A binder at this site on agmatinase from Thermoplasmata faces a mixed surface. Aromatic rings, which are favorable to bury, lie among acidic side chains, which are costly to strip of water unless they find polar partners. The binder here is a nanobody, with residues numbered sequentially along each chain. All structures and outcomes come from computational prediction, and no binding was measured.

Target: MIFADADQPYPEAEFVILGISYEDEEMSFRKGASDAPDFIRYESWNYESYCIKHNVDLQNIAIHDAGNFNIEEGKKFVKKVMEDRKTPIVIGGAHSITPYIISSLPKDFGVVILDAHMDFRDEYMGNKQSHACSARRIFEAVGKEKIISFGIRSASQEEIKEAKRLGFKYIFSWDFSATKAREISFEKIYLSIDMDVFDPCHASGVSNPEPNGLGYEIFDFIENIANRVIAMDVVEVCPTYDDGRASLLAAKLIRDFIACKVSYGN

Starting nanobody: EVQLVESGGGLVQPGRSLTLSCAASGSTSERYGDGWYRQAPGKQRELVAAIVDDQTAYADSVKGRFTISRDNAKNSIYLQMNSLRPEDTALYYCARHRVRRGYSRYWGQGTQVTVSS

The predicted pose of the binder on its target:
């Protein structure tokens, strides 16, 4: 199944959507993130092609859906997409896919993470590539000046202490506003969206829901940075526990990002 | 308005097959997205199979065992369920929406599938 309006061939495409149906074995509160790419695609067909807010019709944008990949082939394909000067949009999977992707890329960008969880552990249940370690692996790959996380409301005391010691930058959920996009010092952005950054009242069907979360101000935040975003991923939707709202919201974020980024180029 | 009526549920032994049918009303000239959902006791309703135009998607828990299809001439949606397991026991719903106008998703009443020895 293709993502709605993503019907252009790869050579023509400005945006390339792909799925990475990967989920690490370590215990999450909920399992099923590997099913998300196809069910987010299914839910994307509920929307009009026209984006009112940006006055853009997605039918007129060159979008390609490349299907689903395993983690090794997926990271190579993301690299190819960026080398071809196209914008990859990756539908995960668990958040553990993000450090795999970034490890294969030239590091001429910084990383913006939207996440309820700090995910700064060095290892989780013996695995350094766990979803609970994703921000730590990214931090090691790009350095302290090229990473910032927003929406944090869950971390161990040890994670907070280690983040302060190493200079990992983050904004708590209760300090968040769309204007906090001004805290981003780097020009080129890899944007990683863990859908659990939203409050469960908006996106309950995620692997690790955390109450006291964010709302639609996340859309305004993304709009403030969309022109600088060169790659995006959307992770941690868990269709097994989703009534359709988290998958619909993920599809909407992708569609609105595309429309917003195109509107900057006009 | 679209109405949906499921049939074909019942009690079956593990390893057997069952076919669910969903008779739909409404225009046959419209583009629809159709899905089969299931809800086990104490669980949330989950999408297990979907079809938009001729494109299909499946949950990993049913992939290779379940097949969604539809007959546009009969305005009917089918779920072929093979190699049934006790964990497939649930109330099964069909659902339909218009492509591009999904805010009008229609649901059937459900048909019970019970897989037990």
């Amino acid at each position: 199944m293709i993502f709605a309006d993503a019907d252009q061939p790869y050579p023509e495409a400005e945006f390339v959507i792909l799925g990475i149906s990967y989920e690490d074995e370590e215990m999450s509160f909920r399992k099923g993130a590997s099913d998300a790419p196809d069910f987010i695609r299914y839910e994307s067909w509920n929307y009009e092609s026209y984006c009112i807010k940006h006055n853009v019709d997605l039918q007129n944008i060159a979008i390609h859906d490349a299907g689903n990949f395993n983690i090794e082939e997926g990271k190579k394909f993301v690299k190819k997409v960026m080398e071809d000067r196209k914008t990859p949009i990756v539908i995960g999977g668990a958040h553990s896919i993000t450090p795999y992707i970034i490890s294969s890329l030239p590091k001429d960008f910084g990383v913006v993470i939207l996440d309820a969880h700090m995910d700064f552990r060095d290892e989780y249940m013996g695995n350094k590539q766990s979803h609970a370690c994703s921000a730590r692996r990214i931090f090691e790959a790009v350095g302290k000046e090229k990473i910032i996380s927003f929406g944090i409301r869950s971390a161990s005391q040890e994670e907070i202490k280690e983040a302060k010691r190493l200079g990992f930058k983050y904004i708590f959920s209760w300090d968040f506003s769309a204007t906090k996009a001004r805290e981003i010092s780097f020009e080129k952005i890899y944007l990683s969206i863990d859908m659990d950054v939203f409050d469960p009242c908006h996106a309950s069907g995620v692997s690790n829901p955390e109450p006291n979360g964010l709302g639609y101000e996340i859309f305004d935040f993304i709009e403030n940075i969309a022109n600088r975003v060169i790659a995006m991923d959307v992770v941690e939707v868990c269709p097994t526990y989703d009534d359709g709202r988290a998958s619909l919201l993920a599809a909407k974020l992708i569609r609105d990002f595309i429309a917003c980024k195109v509107s900057y180029g006009n | 308005e679209v109405q949906l009526v499921e049939s074909g549920g019942g009690l079956v032994q593990p390893g057997r097959s069952l076919t669910l049918s969903c008779a739909a009303s409404g225009s046959t000239s419209e583009r629809y997205g159709d899905g089969w959902y299931r809800q086990a006791p104490g669980k949330q309703r989950e999408l297990v199979a979907a079809i938009v135009d001729d494109q299909t998607a499946y949950a990993d828990s049913v992939k290779g065992r379940f097949t969604i299809s539809r007959d546009n001439a009969k305005n009917s949606i089918y779920l072929q369920m093979n190699s049934l397991r006790p964990e497939d026991t649930a109330l099964y719903y069909c659902a339909r929406h218009r492509v591009r106008r999904g805010y009008s998703r229609y649901w059937g009443q459900g048909t019970q599938v019970t897989v037990s020895s």

The starting design is the first baseline, and each variant is compared with the baseline of the moment. Its CDR2 and framework L47 cover target M1, F39, Y42 and W45, while framework D60 hydrogen-bonds to target S34 and D35. CDR3 also reaches target Y42, W45 and N46, and its R100 and R105 form salt bridges with target D5 and E43, respectively.

What happens when CDR2 takes A50->K and T56->V? The variant is predicted to bind far worse. Binder A50 rests against target Y42, whereas binder T56 only grazes target M1. No reliable pose emerges, so the new contacts are unknown, but a long, charged lysine plausibly fits poorly where a methyl group meets a ring.

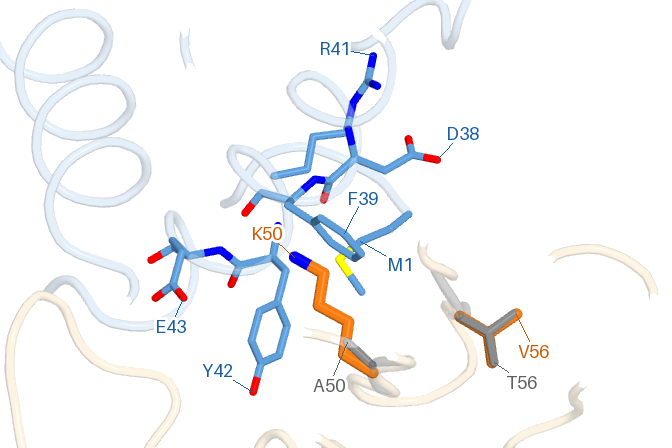
A50->K and T56->V are overlaid on the earlier pose, with old side chains gray, new ones orange, and target residues including M1 and Y42 blue. These views use one predicted model apiece and draw its polar contacts as dashes; the text goes by what most predictions agree on, which may be fewer bonds.

How does the nanobody respond to R31->Q in CDR1 and R100->D in CDR3? It is predicted to bind worse. Binder R31 hardly reaches target W45, but binder R100 pairs with target D5 and makes a backbone hydrogen bond to target W45. Aspartate would turn that charge attraction into repulsion, a likely cost, though the variant's placement is uncertain and neither substitution is isolated.

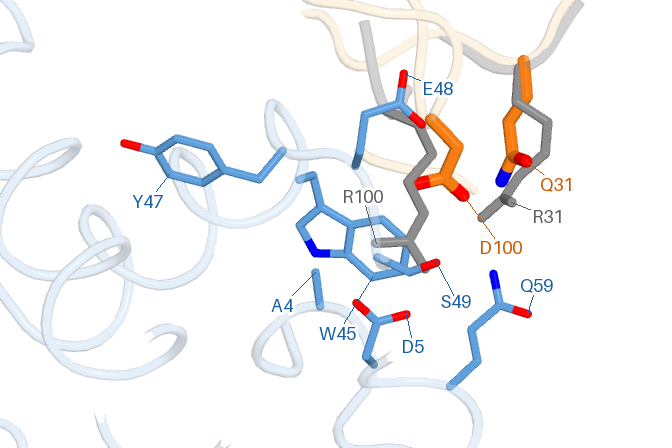
R100->D and R31->Q are shown with target D5, W45 and E48.

What about G35->H in CDR1 with V52->K in CDR2? Predicted binding is far worse. Binder V52 sits among target M1, Y42 and W45, and binder G35 lies at the edge of that tyrosine. The complex cannot be modelled with confidence. A charge in this hydrophobic cluster, or a ring where glycine had no side chain, could be responsible.

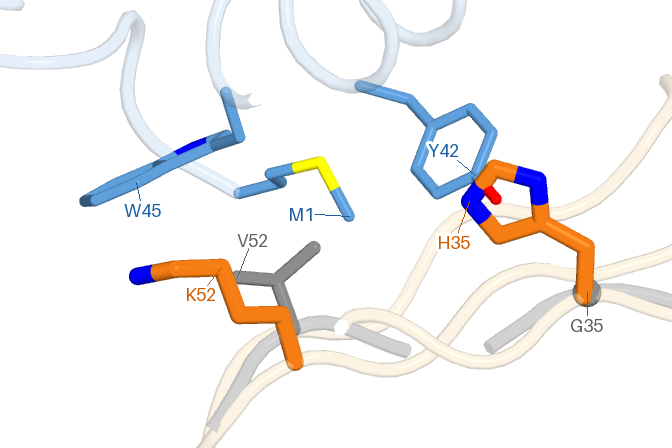
V52->K and G35->H are overlaid on the earlier pose beside target M1, Y42 and W45.

What do Q55->L and A59->S do in CDR2? This variant is predicted to bind worse. Binder Q55 touches target M1 and hydrogen-bonds to the backbone of target I2; leucine touches both but cannot make that bond. Serine keeps alanine's contact with target F39. Elsewhere, binder T56 and H97 gain hydrogen bonds to target M1 and Y42, respectively. The lost bond, or a hydroxyl against the phenyl ring, may outweigh these gains.

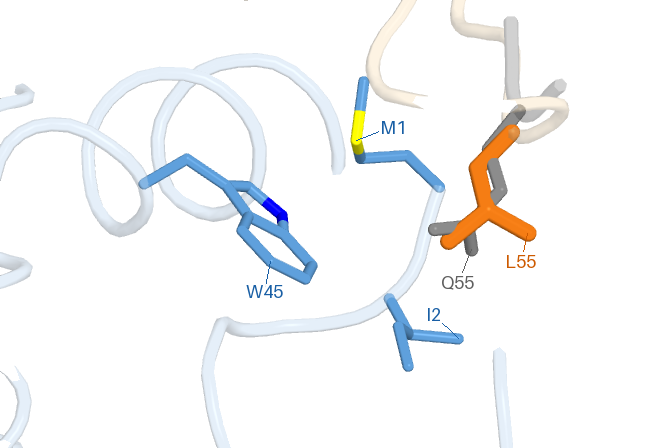
Q55->L is shown with target M1, I2 and W45.

How does A59->L fare alone? It is predicted to bind about as well as the baseline and is not kept. Leucine meets target F39 as alanine does, while binder D60 loses its hydrogen bond to target S34. There seems to be room for a larger aliphatic group, with no net benefit here.

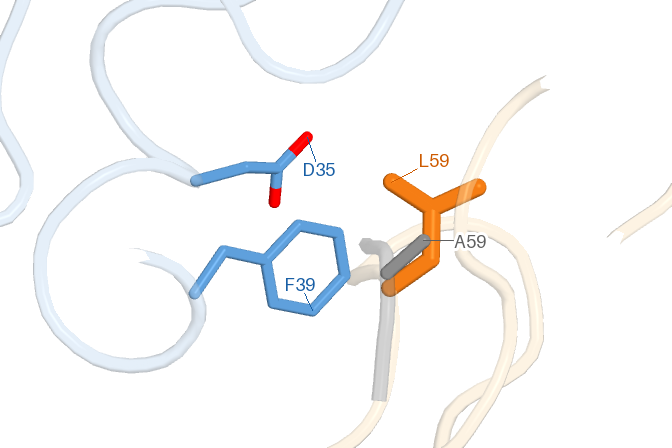
A59->L is shown with target D35 and F39.

What follows from G33->M in CDR1 and Y58->A in CDR2? The variant is predicted to bind better and becomes the baseline. Where glycine only skims target Y42, methionine lies against target Y42, W45 and N46. Binder position 58 stays marginal to target F39. In CDR3, R100 gains packing and a hydrogen bond with target Y47, while H97 and V99 lose their packing on target Y42 and W45. A flexible thioether suits aromatic faces and may explain the gain, although removing the tyrosine could contribute.

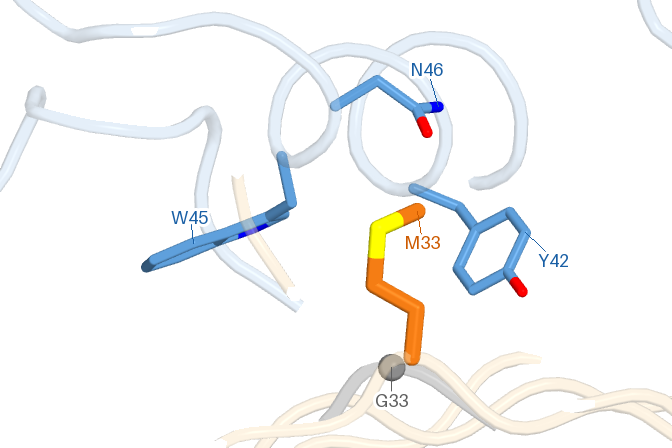
G33->M is shown with target Y42, W45 and N46.

On this baseline, what is the effect of Q55->M in CDR2? Predicted binding is essentially unchanged, so glutamine stays. Methionine gives up the hydrogen bond to the backbone of target I2 and instead nestles against target M1, I2 and W45. The extra nonpolar contact may roughly repay the lost bond.

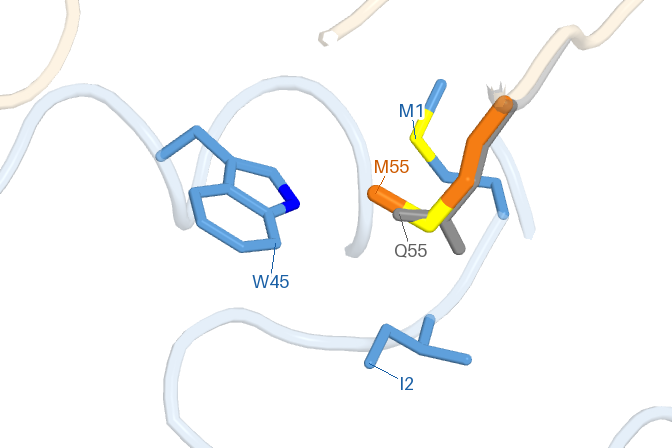
Q55->M is shown with target M1, I2 and W45.

What if CDR1 and CDR3 each receive a ring, through M33->F and R100->Y? The result is predicted to bind far worse, and has no dependable pose. Phenylalanine may be too rigid to follow methionine across target Y42, W45 and N46. Tyrosine cannot reproduce arginine's salt bridge with target D5 and may fit poorly along target Y47, E48 and S49. Either could account for the drop.

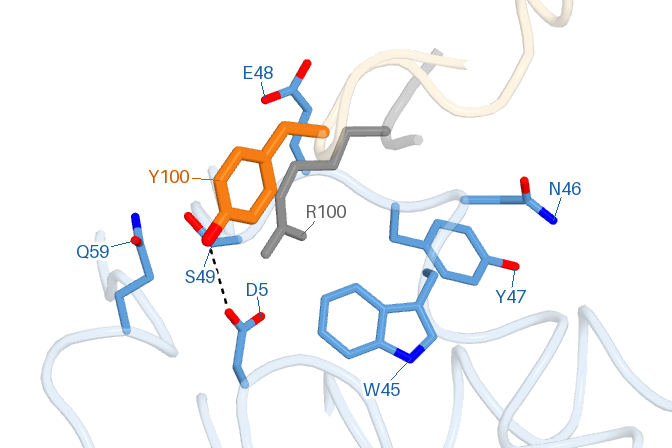
R100->Y is shown with target D5, W45, Y47 and E48.

How do A50->Y and A59->Y in CDR2 compare with the baseline? Together they are predicted to bind far worse. The alanines lie directly against target Y42 and F39, respectively. With no trustworthy structure for the variant, crowding is an inference: binder position 59 accepts leucine, but a rigid ring there or at position 50 may hold the surfaces apart.

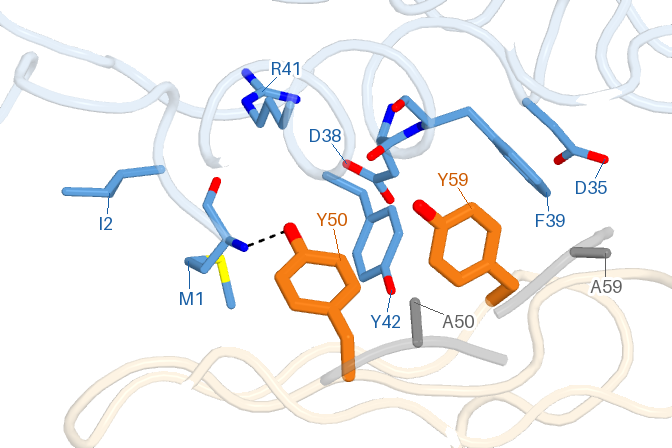
A50->Y and A59->Y are shown with target D35, F39 and Y42.

What does the single CDR1 substitution D34->P do? The variant is predicted to bind far worse and cannot be placed reliably. Binder D34 scarcely meets target Y42, so its contacts do not explain this. Proline restricts the backbone and removes an amide hydrogen, which may distort the segment carrying binder M33.

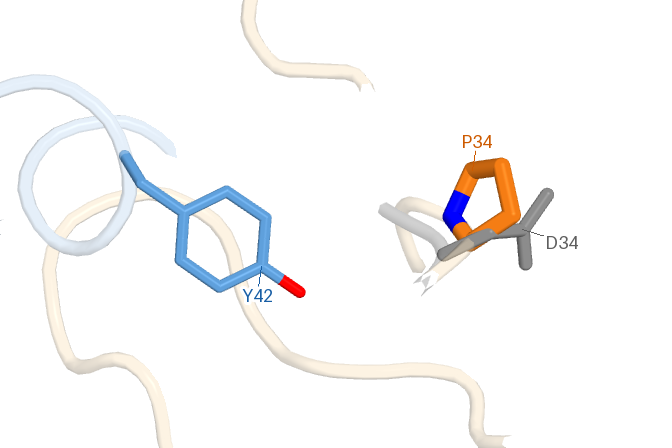
D34->P is overlaid on the earlier pose beside target Y42.

What comes of M33->A in CDR1 with R100->G in CDR3? This pair is predicted to bind worse. Alanine only brushes target Y42 and W45, which methionine covers. Glycine retains the backbone hydrogen bond to target W45 but loses the salt bridge to target D5 and the contacts along target Y47 to S49. Binder H97 and V99 regain their aromatic contacts, while binder V52 loses target Y42. At least one of the long side chains apparently matters.

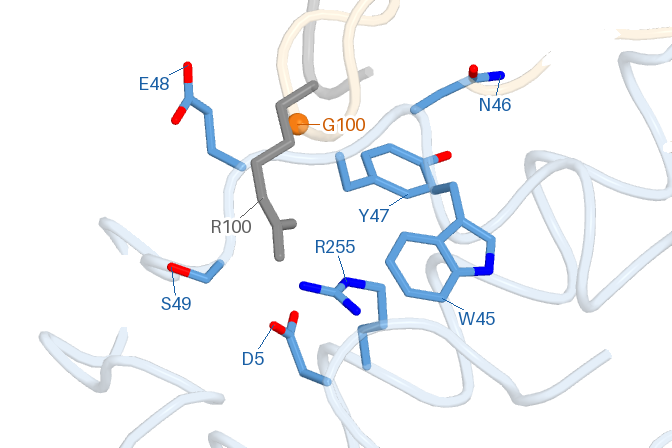
R100->G is shown with target D5, W45, Y47, E48 and S49.

And if R100->G is paired with V52->I in CDR2? Predicted binding is far worse than the baseline's. Glycine again keeps only the backbone bond to target W45. Isoleucine holds valine's contacts with target M1 and W45 but not Y42. Losing arginine's side chain is a plausible cost, though the contacts do not explain why this drop is so large.

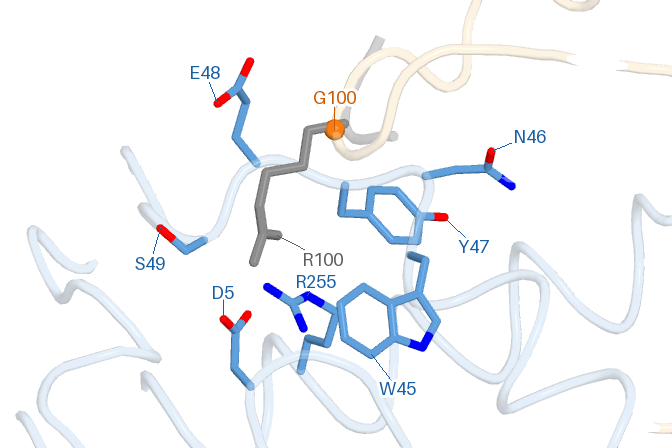
R100->G is shown with target D5, Y47 and R255.

What results from Q55->V in CDR2 and G102->N in CDR3? The variant is predicted to bind far worse, with its pose unresolved. Valine cannot make glutamine's hydrogen bond to target I2 and has less reach than methionine. Binder G102 makes only glancing contact with target N46 in this baseline, but glycine may permit a loop shape that asparagine disfavors.

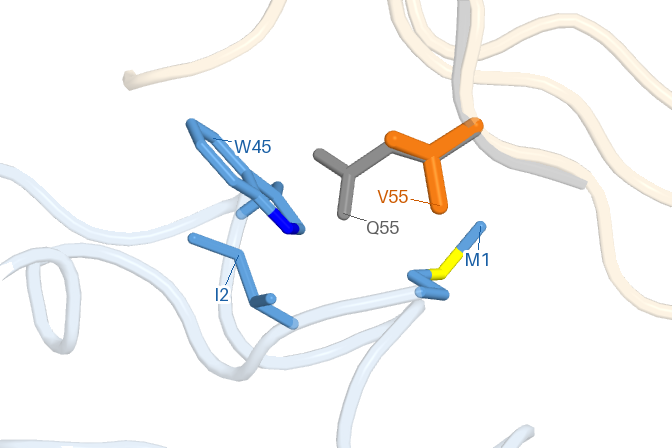
Q55->V is overlaid on the earlier pose beside target M1, I2 and W45.

How do V52->I and A59->L behave together in CDR2? The combination is predicted to bind better, and both enter the baseline. Isoleucine keeps all of valine's partners, target M1, Y42 and W45, while leucine extends beyond target F39 to D35 and T240. Modestly larger aliphatic groups may fill the interface more fully. Neither earns sole credit, since A59->L was neutral on an earlier baseline and V52->I has not appeared alone.

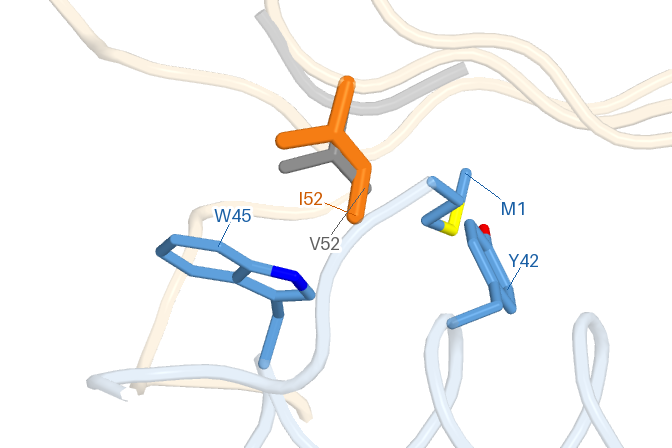
V52->I is shown with target M1, Y42 and W45.

What about G35->Y in CDR1 with A57->I in CDR2? This variant is predicted to bind far worse and yields no credible pose. Binder G35 borders target Y42, and binder A57 rests on target D38. Tyrosine may lack room, as histidine may have at the same position, and isoleucine could crowd the aspartate or shield it from water.

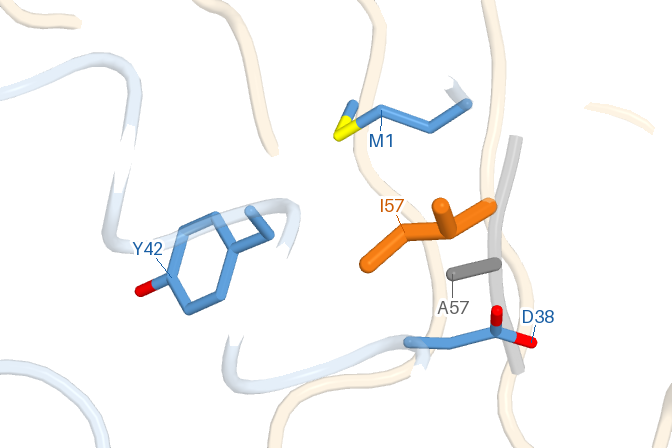
A57->I is overlaid on the earlier design's position beside target M1, D38 and Y42.

What does Q55->M do now that the binder carries I52 and L59? It is predicted to bind better and is kept. Methionine again trades the hydrogen bond to target I2 for packing against target M1, I2 and W45. These are the same partners as when the substitution was neutral, so they do not explain the difference. Binder I52 also touches target M1 and W45, and may help methionine complete a snugger cluster.

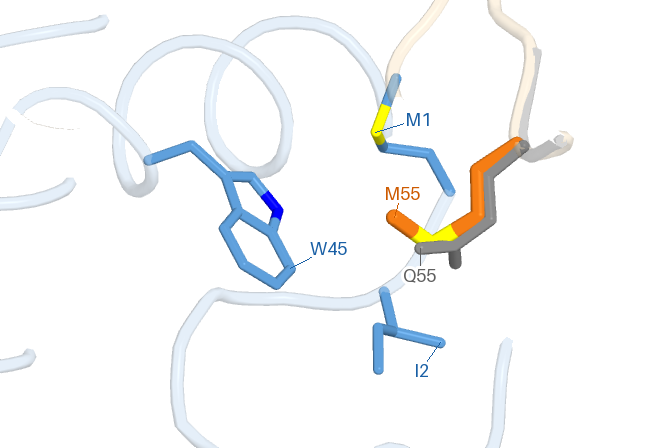
Q55->M is shown with target M1, I2 and W45.

The best design carries G33->M, V52->I, Q55->M, Y58->A and A59->L, and is predicted to bind far better than the start, with a confidently modelled interface.

Final nanobody: EVQLVESGGGLVQPGRSLTLSCAASGSTSERYMDGWYRQAPGKQRELVAAIIDDMTAALDSVKGRFTISRDNAKNSIYLQMNSLRPEDTALYYCARHRVRRGYSRYWGQGTQVTVSS

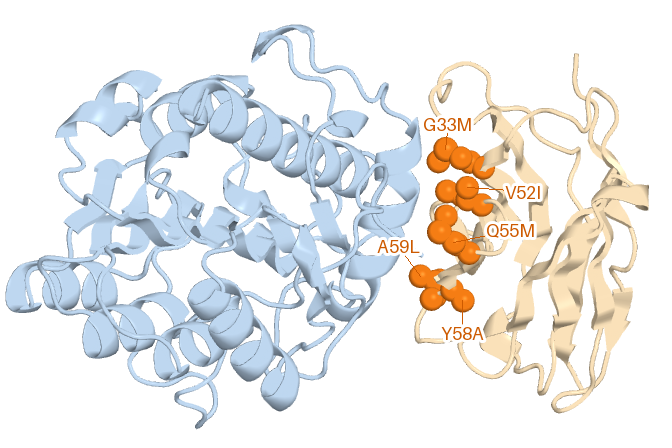
The final complex is shown with the target pale blue, the binder pale orange and the side chains that differ from the start as orange spheres.

For this target, the predictions favor nonpolar, nonaromatic side chains over the exposed rings: binder M33 on target Y42 and W45, binder I52 and M55 around target M1 and W45, and binder L47 and L59 on target F39. They also favor polar partners around that patch. Binder R100, R101 and K63 pair with target D5, E48 and D38, respectively, while binder H97 and D60 hydrogen-bond to target N46 and S34. Of these polar positions only R100 was varied, and every variant replacing it is predicted to bind worse.

The predictions favor leaving binder G35, A50, A57 and G102 small. They disfavor proline at binder position 34, lysine at 50 or 52, and new rings at 33, 35, 50 or 59. Apart from the proline, these cautions rest on paired substitutions, so blame for any one remains an inference.